# Nanobody substitutions at a helix and loop of a thioesterase

The site on this Pseudomonadota thioesterase posed two chemical problems side by side. A helix offered methionine, histidine and phenylalanine side chains to be covered, while the adjoining loop exposed polar groups that would need new partners once water was displaced. Every structure and outcome here came from a model's prediction, and none from an experiment.

Target sequence: MSRIKIDIPETIHFTTQLTAQIGDINYGNHVSNDAFLRMAHEARLRFLMHFSYSEMNIEGAGLIMADAAIQFLSQAFYADVLNVHVSVTHIGRAGFTLVYIFEHADDQKAIARIQNGMVFFDYDAQTVTPTPEAFKNLFA

Starting nanobody: QLQLVESGGGLVQAGGSMRLSCAASGSSFTNSWGWHRQAPGKQRELVAAIYDTSTAYDDSVKGRFTISRDNTKNTVYLQMNSLKVEDTAVYYCARLESPFSGKYYWGQGTQVTVSS

This is the structural model for those sequences.
């Protein structure tokens, strides 16, 4: 039984496709559990670039990851094409949550869901900073 | 070094239209373009962005502004329709240096003034 449940967000802000590569496959002939975090990182970078952002600069603020949760639903295999849907949720005073929905591109069968707690951060000052107003306006 | 040159700004009456262009020369690690604007007394903020075939818009311009690009000319455009006085700003073309850095390449900006 799964102990973690990650709900599908009402709004999808970005979608990209990733192909499972040989480096993603464990000895059980499927995408390894940790490979989904690497795939989520790639999707996050693409999501940010879609908005002309990087992890080092979102309206002048950087990002750090505070936590992650993963729910595994079904397996993916070498050369599978996965849709990765990315949503911003729970925008707070100094951060937000990213939700990633992984599914097979051809039949939309659910594969995995990931949730990241993200915190706005000033790398020069080494301090948490407020959520930029423009970011709130873009995703509210 | 990537260099960006904006053109197409000027004075326009409210309700009017204007098209901005931004031509790039040189190289960059990303294919992520943005139009940002800075109104008097405000911080520079994202207006529209394009990455590959997907586009994103600030809510205040959705349905009125359209970003597009021509990869053969290494140029991005911003079509601005139904202009409002509050759209008055300096508009900057931007391109990320890389997905990992906090650095943008910026154009020098083009003034858009919307009169009532």
């Amino acid at each position: 039984m799964s102990r973690i449940k990650i709900d599908i967000p009402e709004t999808i802000h970005f979608t990209t496709q990733l192909t499972a590569q040989i480096g993603d496959i464990n000895y059980g002939n499927h995408v390894s559990n940790d490979a989904f975090l690497r795939m989520a990182h790639e999707a996050r970078l693409r999501f940010l670039m879609h908005f002309s952002y990087s992890e080092m600069n979102i309206e002048g603020a950087g990002l750090i990851m505070a936590d992650a949760a993963i729910q595994f639903l079904s397996q993916a295999f070498y050369a599978d094409v996965l849709n990765v849907h990315v949503s911003v949720t729970h925008i707070g005073r100094a951060g937000f949550t990213l939700v990633y929905i992984f599914e097979h591109a051809d039949d939309q069968k659910a594969i995995a869901r990931i949730q990241n707690g993200m915190v706005f951060f000033d790398y020069d000052a080494q301090t948490v900073t407020p959520t930029p107003e423009a970011f709130k306006n873009l995703f509210a | 070094q990537l260099q960006l040159v904006e053109s197409g700004g000027g004075l326009v009456q409210a309700g009017g239209s204007m098209r901005l262009s931004c031509a790039a020369s040189g190289s960059s690690f990303t294919n992520s373009w943005g139009w940002h604007r800075q109104a008097p007394g405000k911080q520079r903020e994202l207006v529209a962005a394009i990455y590959d075939t997907s586009t994103a818009y600030d809510d205040s311009v959705k349905g009125r502004f359209t970003i597009s690009r021509d990869n053969t000319k290494n140029t991005v455009y911003l079509q601005m329709n139904s202009l409002k006085v509050e759209d008055t700003a300096v508009y900057y073309c931007a391109r990320l240096e890389s997905p990992f850095s906090g650095k943008y390449y910026w154009g020098q900006g083009t003034q858009v003034t919307v009169s009532s």

Numbering ran sequentially along each chain, without an antibody scheme. All substitutions were in the binder, each made on the baseline, meaning the best design so far.

## Trial 1: p.Tyr51Leu and p.Pro99Thr

Binder Tyr51 in CDR2 lay against target Met49 and His50, and Pro99 in CDR3 met the same methionine. With leucine and threonine in their places, the complex was predicted to be much less stable. No reliable pose emerged, and the loss could not be assigned to either substitution.

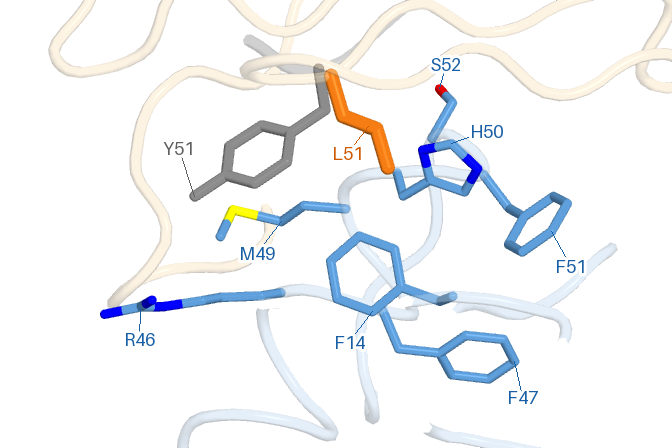
Substitution p.Tyr51Leu overlaid on the baseline pose, with the old side chain gray, the new one orange, and target residues including Met49 and His50 blue. Only one of the repeated predictions is pictured each time, with dashes for its possible hydrogen bonds; the text goes by what most predictions agree on, which may be fewer bonds.

## Trial 2: p.Tyr104Phe

Binder Tyr104 in CDR3 hydrogen-bonded to the backbone of target Ser52 and rested against Ser52 and Asn57. Predicted binding with phenylalanine was severely impaired. The binder could not be placed with confidence. Only a hydroxyl had been removed, which suggested that the hydrogen bond mattered and the ring alone was insufficient.

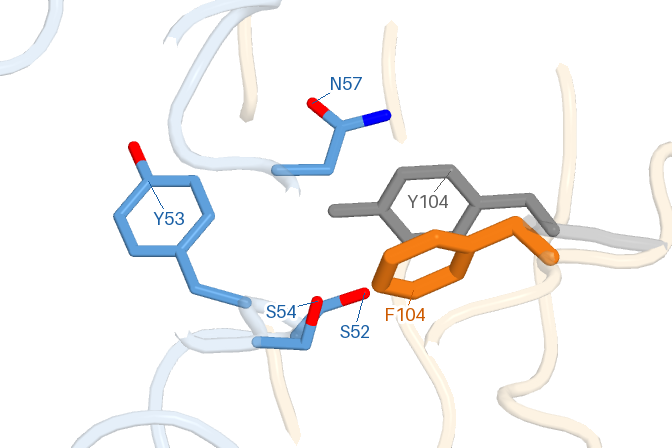
Substitution p.Tyr104Phe overlaid on the baseline pose near target Ser52 and Asn57.

## Trial 3: p.Ser32Ile and p.Ser98Thr

Binder Ser32 in CDR1 touched target Met49 and hydrogen-bonded to its backbone, while Ser98 in CDR3 grazed target Ser54. The variant's computed affinity came out far behind the baseline. Its pose was uncertain. Branched isoleucine may have crowded the helix, although the threonine could also have contributed.

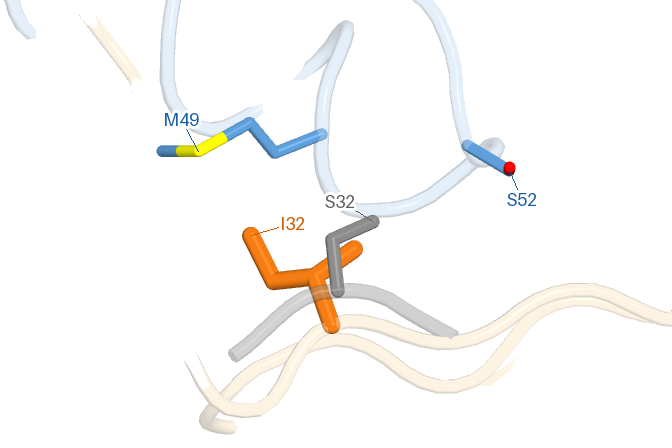
Substitution p.Ser32Ile overlaid on the baseline pose beside target Met49 and Ser52.

## Trial 4: p.Ser32Phe and p.Gly102Trp

Aromatic residues replaced binder Ser32, beside target Met49, and CDR3 Gly102, whose backbone hydrogen-bonded to target Asn57. The modelled complex was far less stable. No dependable contacts could be read, but either small residue might have occupied a space too tight for a large ring.

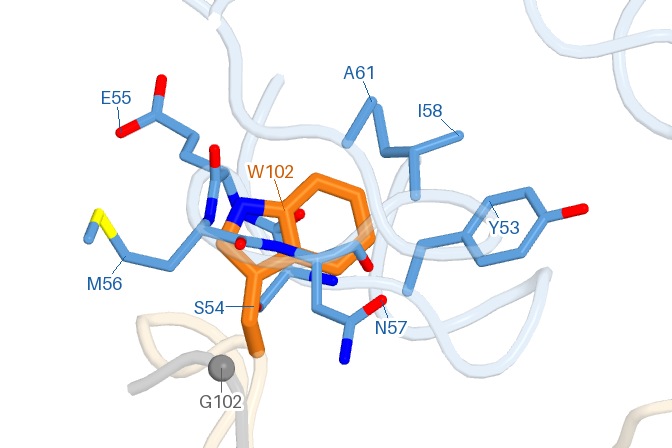
Substitution p.Gly102Trp overlaid on the baseline pose near target Ser54, Met56 and Asn57.

## Trial 5: p.Tyr104Ser

Serine kept a hydroxyl at binder position 104 but dropped the ring that had lain against target Ser52 and Asn57. Binding was predicted to be impaired, though less severely than with phenylalanine. The pose was unresolved. Serine was probably too short to reach the target backbone as tyrosine had.

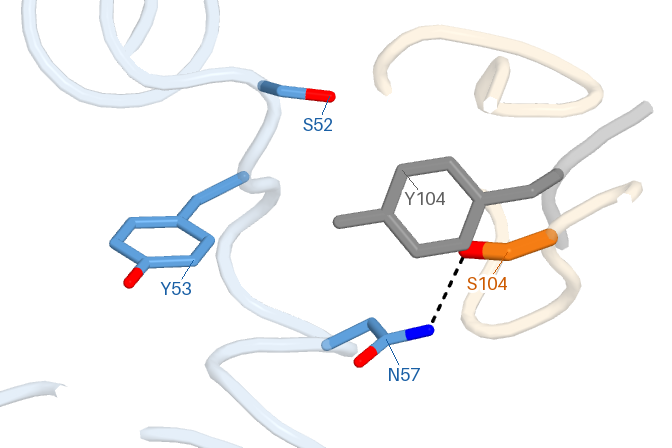
Substitution p.Tyr104Ser with target Ser52, Tyr53 and Asn57.

## Trial 6: p.Tyr57Met and p.Gly102Trp

Binder Tyr57 in CDR2 only brushed target Leu138, and Gly102 made its backbone bond to target Asn57. In expected affinity, this variant fell far behind the baseline. It had no trustworthy pose. Two poor results now shared Trp102, casting suspicion on its bulk without isolating it.

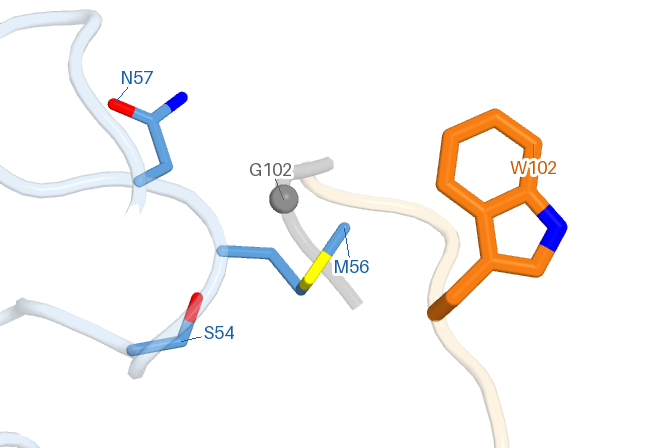
Substitution p.Gly102Trp superimposed on the baseline pose with target Ser54, Met56 and Asn57.

## Trial 7: p.Ala49Leu and p.Ala56Ser

Both CDR2 alanines contacted target Phe51, and binder Ala56 also met target His50. With leucine and serine installed, the complex was predicted to lose much of its stability. No convincing arrangement was found. Leucine may have been too large, or serine a poor partner for the aromatic surface.

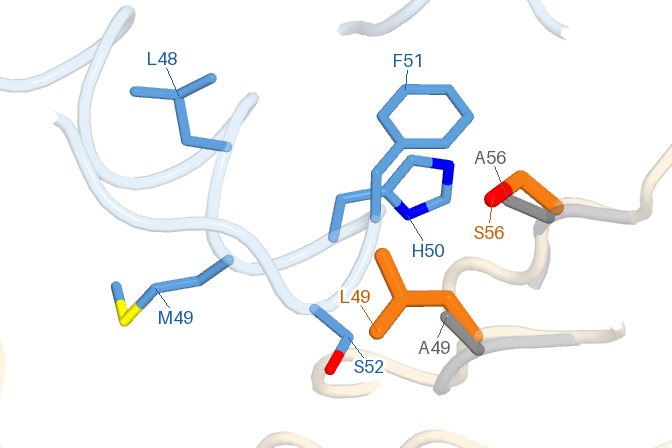
Substitutions p.Ala49Leu and p.Ala56Ser overlaid on the baseline pose near target His50 and Phe51.

## Trial 8: p.Tyr51Thr and p.Ala56Tyr

This pair removed a ring from binder position 51, against target Met49 and His50, and added one at position 56, against target His50 and Phe51. Predicted binding improved, and both substitutions entered the baseline.

Binder Thr51 retained contact with target Met49, while Tyr56 spanned target His50, Phe51 and Leu138. Binder Leu46 gained target Ser52, and Leu96 exchanged target Ser52 for Ser54. Binder Ser32 lost its hydrogen bond, and Ala49 lost contact with target Phe51. Broader coverage by the new tyrosine plausibly outweighed these losses, but neither substitution was tested alone.

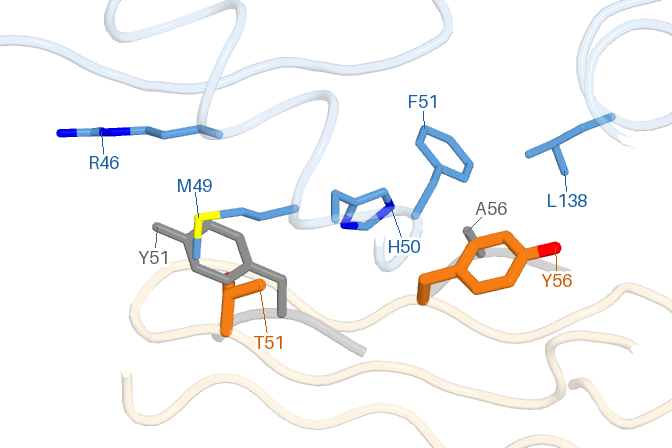
Substitutions p.Ala56Tyr and p.Tyr51Thr with target Met49, His50, Phe51 and Leu138.

## Trial 9: p.Leu96Phe and p.Ser101Arg

In CDR3, Leu96 sat against target Tyr53 and Ser54, and the backbone of Ser101 bonded to that same serine. The variant's modelled affinity trailed the baseline by a wide margin. Its placement was unreliable. Either larger side chain might have pushed CDR3 away from the target loop.

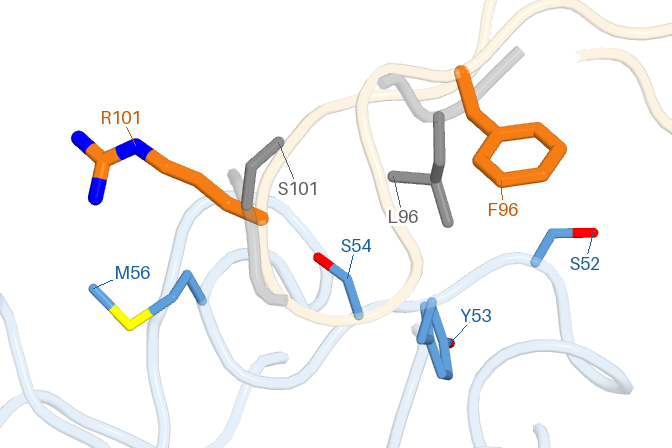
Substitutions p.Leu96Phe and p.Ser101Arg with target Ser52, Tyr53, Ser54 and Met56.

## Trial 10: p.Thr53Lys and p.Phe100Tyr

Binder Thr53 in CDR2 lightly touched target Arg46, and Phe100 in CDR3 leaned on target Leu45. With both substitutions, the computed complex was less stable.

Binder Lys53 pressed against target Arg46, bringing two positive charges together. Tyr100 left target Leu45 and only skimmed target Ser54 and Met56. Repulsion, lost nonpolar contact or both probably outweighed a new backbone hydrogen bond between binder Pro99 and target Glu55.

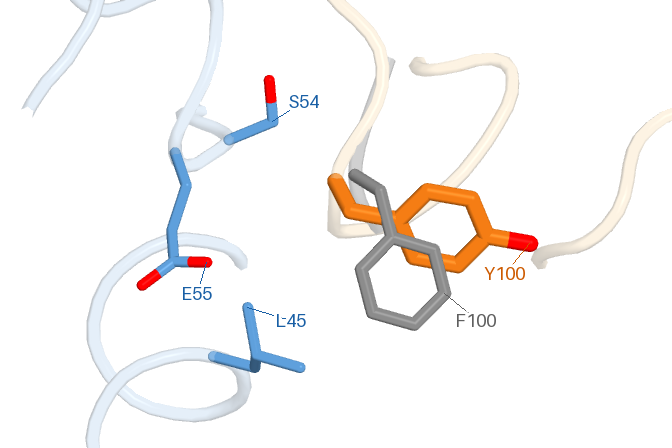
Substitution p.Phe100Tyr with target Leu45, Ser54 and Glu55.

## Trial 11: p.Thr55His and p.Ser101Phe

Binder Thr55 in CDR2 made marginal contact with target His50, while Ser101 held target Ser54 through its backbone. Predicted binding was greatly weakened. No clear pose remained. A large residue at 101 had again accompanied a loss, consistent with limited room, though never as a single substitution.

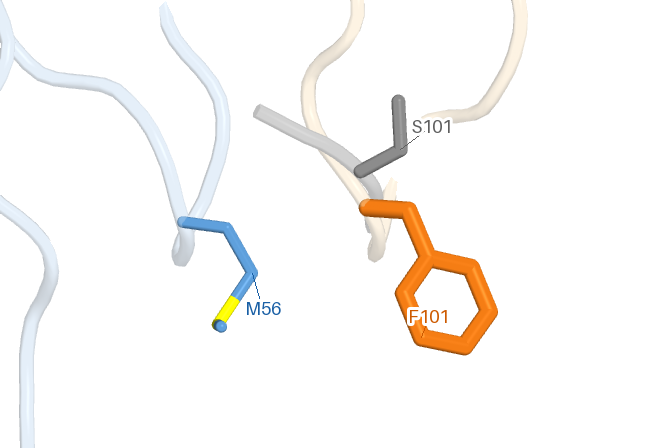
Substitution p.Ser101Phe beside target Met56.

## Trial 12: p.Tyr56Ala and p.Tyr104His

Binder Tyr56 covered target His50, Phe51 and Leu138, and Tyr104 bonded to the backbone of target Ser52. Expected affinity came out far below the baseline. The geometry was uncertain, but alanine presumably gave up helix coverage, and histidine may have lacked the reach for the hydrogen bond.

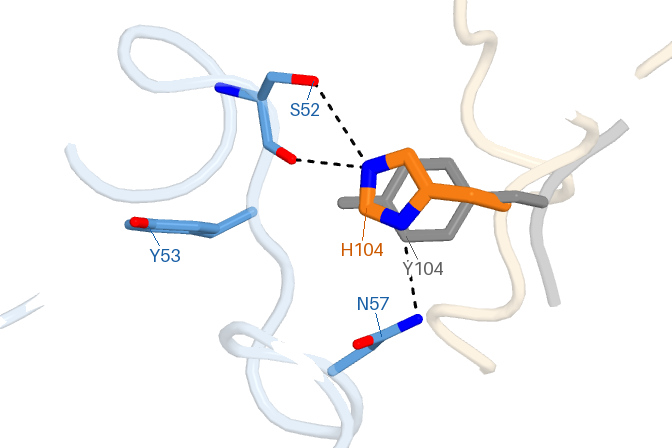
Substitution p.Tyr104His with target Ser52, Tyr53 and Asn57.

## Trial 13: p.Pro99Phe and p.Phe100Gln

Binder Pro99 and Phe100 made nonpolar contacts with target Met49 and Leu45, respectively. Replacing both gave a complex predicted to be much less stable. There was no secure pose to inspect. Losing proline may have loosened the CDR3 turn, which would also fit trial 1.

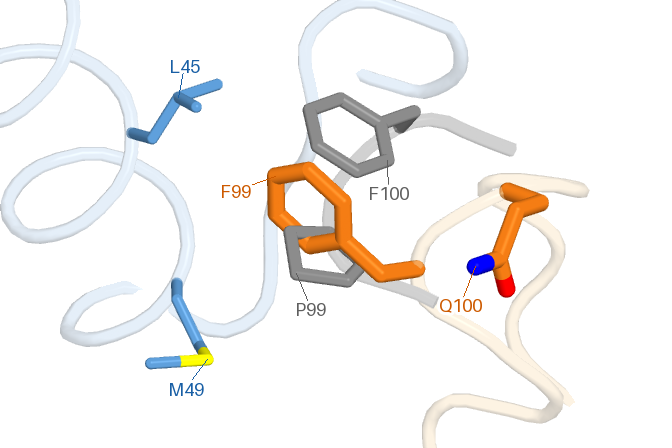
Substitutions p.Pro99Phe and p.Phe100Gln with target Leu45 and Met49.

## Trial 14: p.Tyr56Ser and p.Leu96Gln

Binder Tyr56 lay across target His50, Phe51 and Leu138, and Leu96 adjoined target Tyr53 and Ser54. Modelled binding with serine and glutamine was strongly impaired. The binder's position was undetermined. Both substitutions traded nonpolar surface for polar groups, a likely cost at these packing positions.

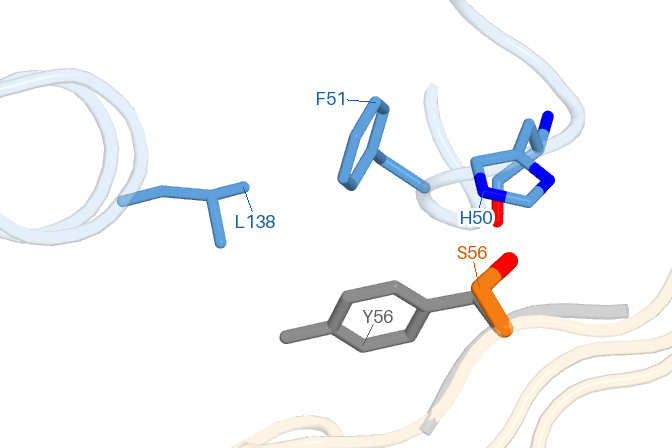
Substitution p.Tyr56Ser overlaid on the baseline pose near target His50, Phe51 and Leu138.

## Trial 15: p.Tyr104Lys

A flexible, charged lysine replaced binder Tyr104, which had touched target Ser52 and Asn57 and bonded to the serine's backbone. Predicted affinity came out far ahead, and the variant became the baseline.

Lys104 kept that backbone bond and added a second hydrogen bond to target Ser52. Binder Leu96 shifted from target Ser54 to Met49 and Ser52, and Pro99 gained a backbone bond with target Glu55. The position apparently needed a long-reaching donor more than a ring: phenylalanine had no donor, and serine and histidine were shorter.

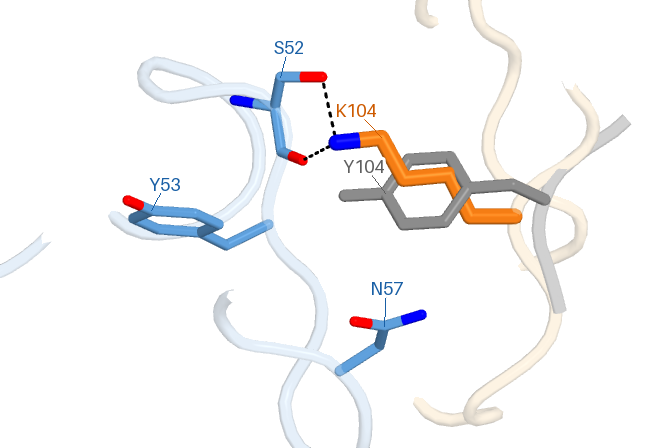
Substitution p.Tyr104Lys with target Ser52, Tyr53 and Asn57.

## Trial 16: p.Thr55Gln and p.Gly102Pro

Binder Thr55 grazed target His50, and Gly102 bonded through its backbone to target Asn57. With glutamine and proline, the complex was predicted to be more stable, and both were carried forward.

Gln55 still scarcely reached target His50. Pro102 preserved the backbone bond and added contact with target Met56, while Phe100 lost target Leu45. Proline may have steadied CDR3 without tryptophan's bulk, although its effect was not separated from glutamine's.

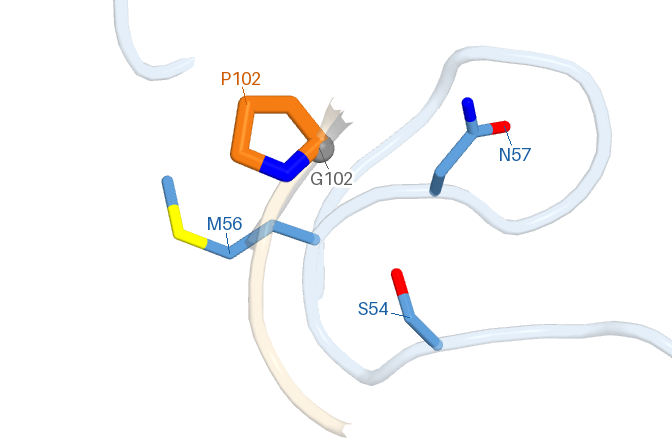
Substitution p.Gly102Pro with target Ser54, Met56 and Asn57.

## The resulting design

The best design combined p.Tyr51Thr, p.Thr55Gln, p.Ala56Tyr, p.Gly102Pro and p.Tyr104Lys. Its predicted binding was far better than at the start, and its interface was modelled with confidence.

Final sequence: QLQLVESGGGLVQAGGSMRLSCAASGSSFTNSWGWHRQAPGKQRELVAAITDTSQYYDDSVKGRFTISRDNTKNTVYLQMNSLKVEDTAVYYCARLESPFSPKKYWGQGTQVTVSS

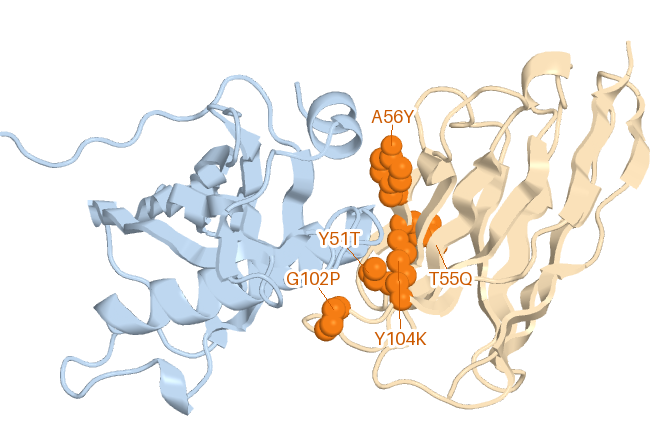
The whole final complex, with the target pale blue, the binder pale orange and the substituted side chains as orange spheres.

## What the predictions favored

Along the helix, the predictions favored an aromatic residue at binder position 56 over target His50 and Phe51, paired with a compact threonine at 51 against target Met49. Binder Ser54 hydrogen-bonded to target His50, and framework Leu46 also covered target Phe51.

At the loop, the clearest preference was a long hydrogen-bond donor at binder position 104, with lysine the best tried. Its partner, target Ser52, also bonded to framework His36. Binder Leu96, Pro99 and Pro102 supplied nonpolar contacts, and the backbone of residues 99 through 102 hydrogen-bonded to target Glu55, Met56, Ser54 and Asn57, respectively.

The predictions disfavored a short or donorless side chain at binder position 104. Less certainly, because the evidence came from paired substitutions, they argued against large residues at 32, 49, 101 and 102, small ones at 56, replacing Leu96 or Pro99, and placing positive charge beside target Arg46.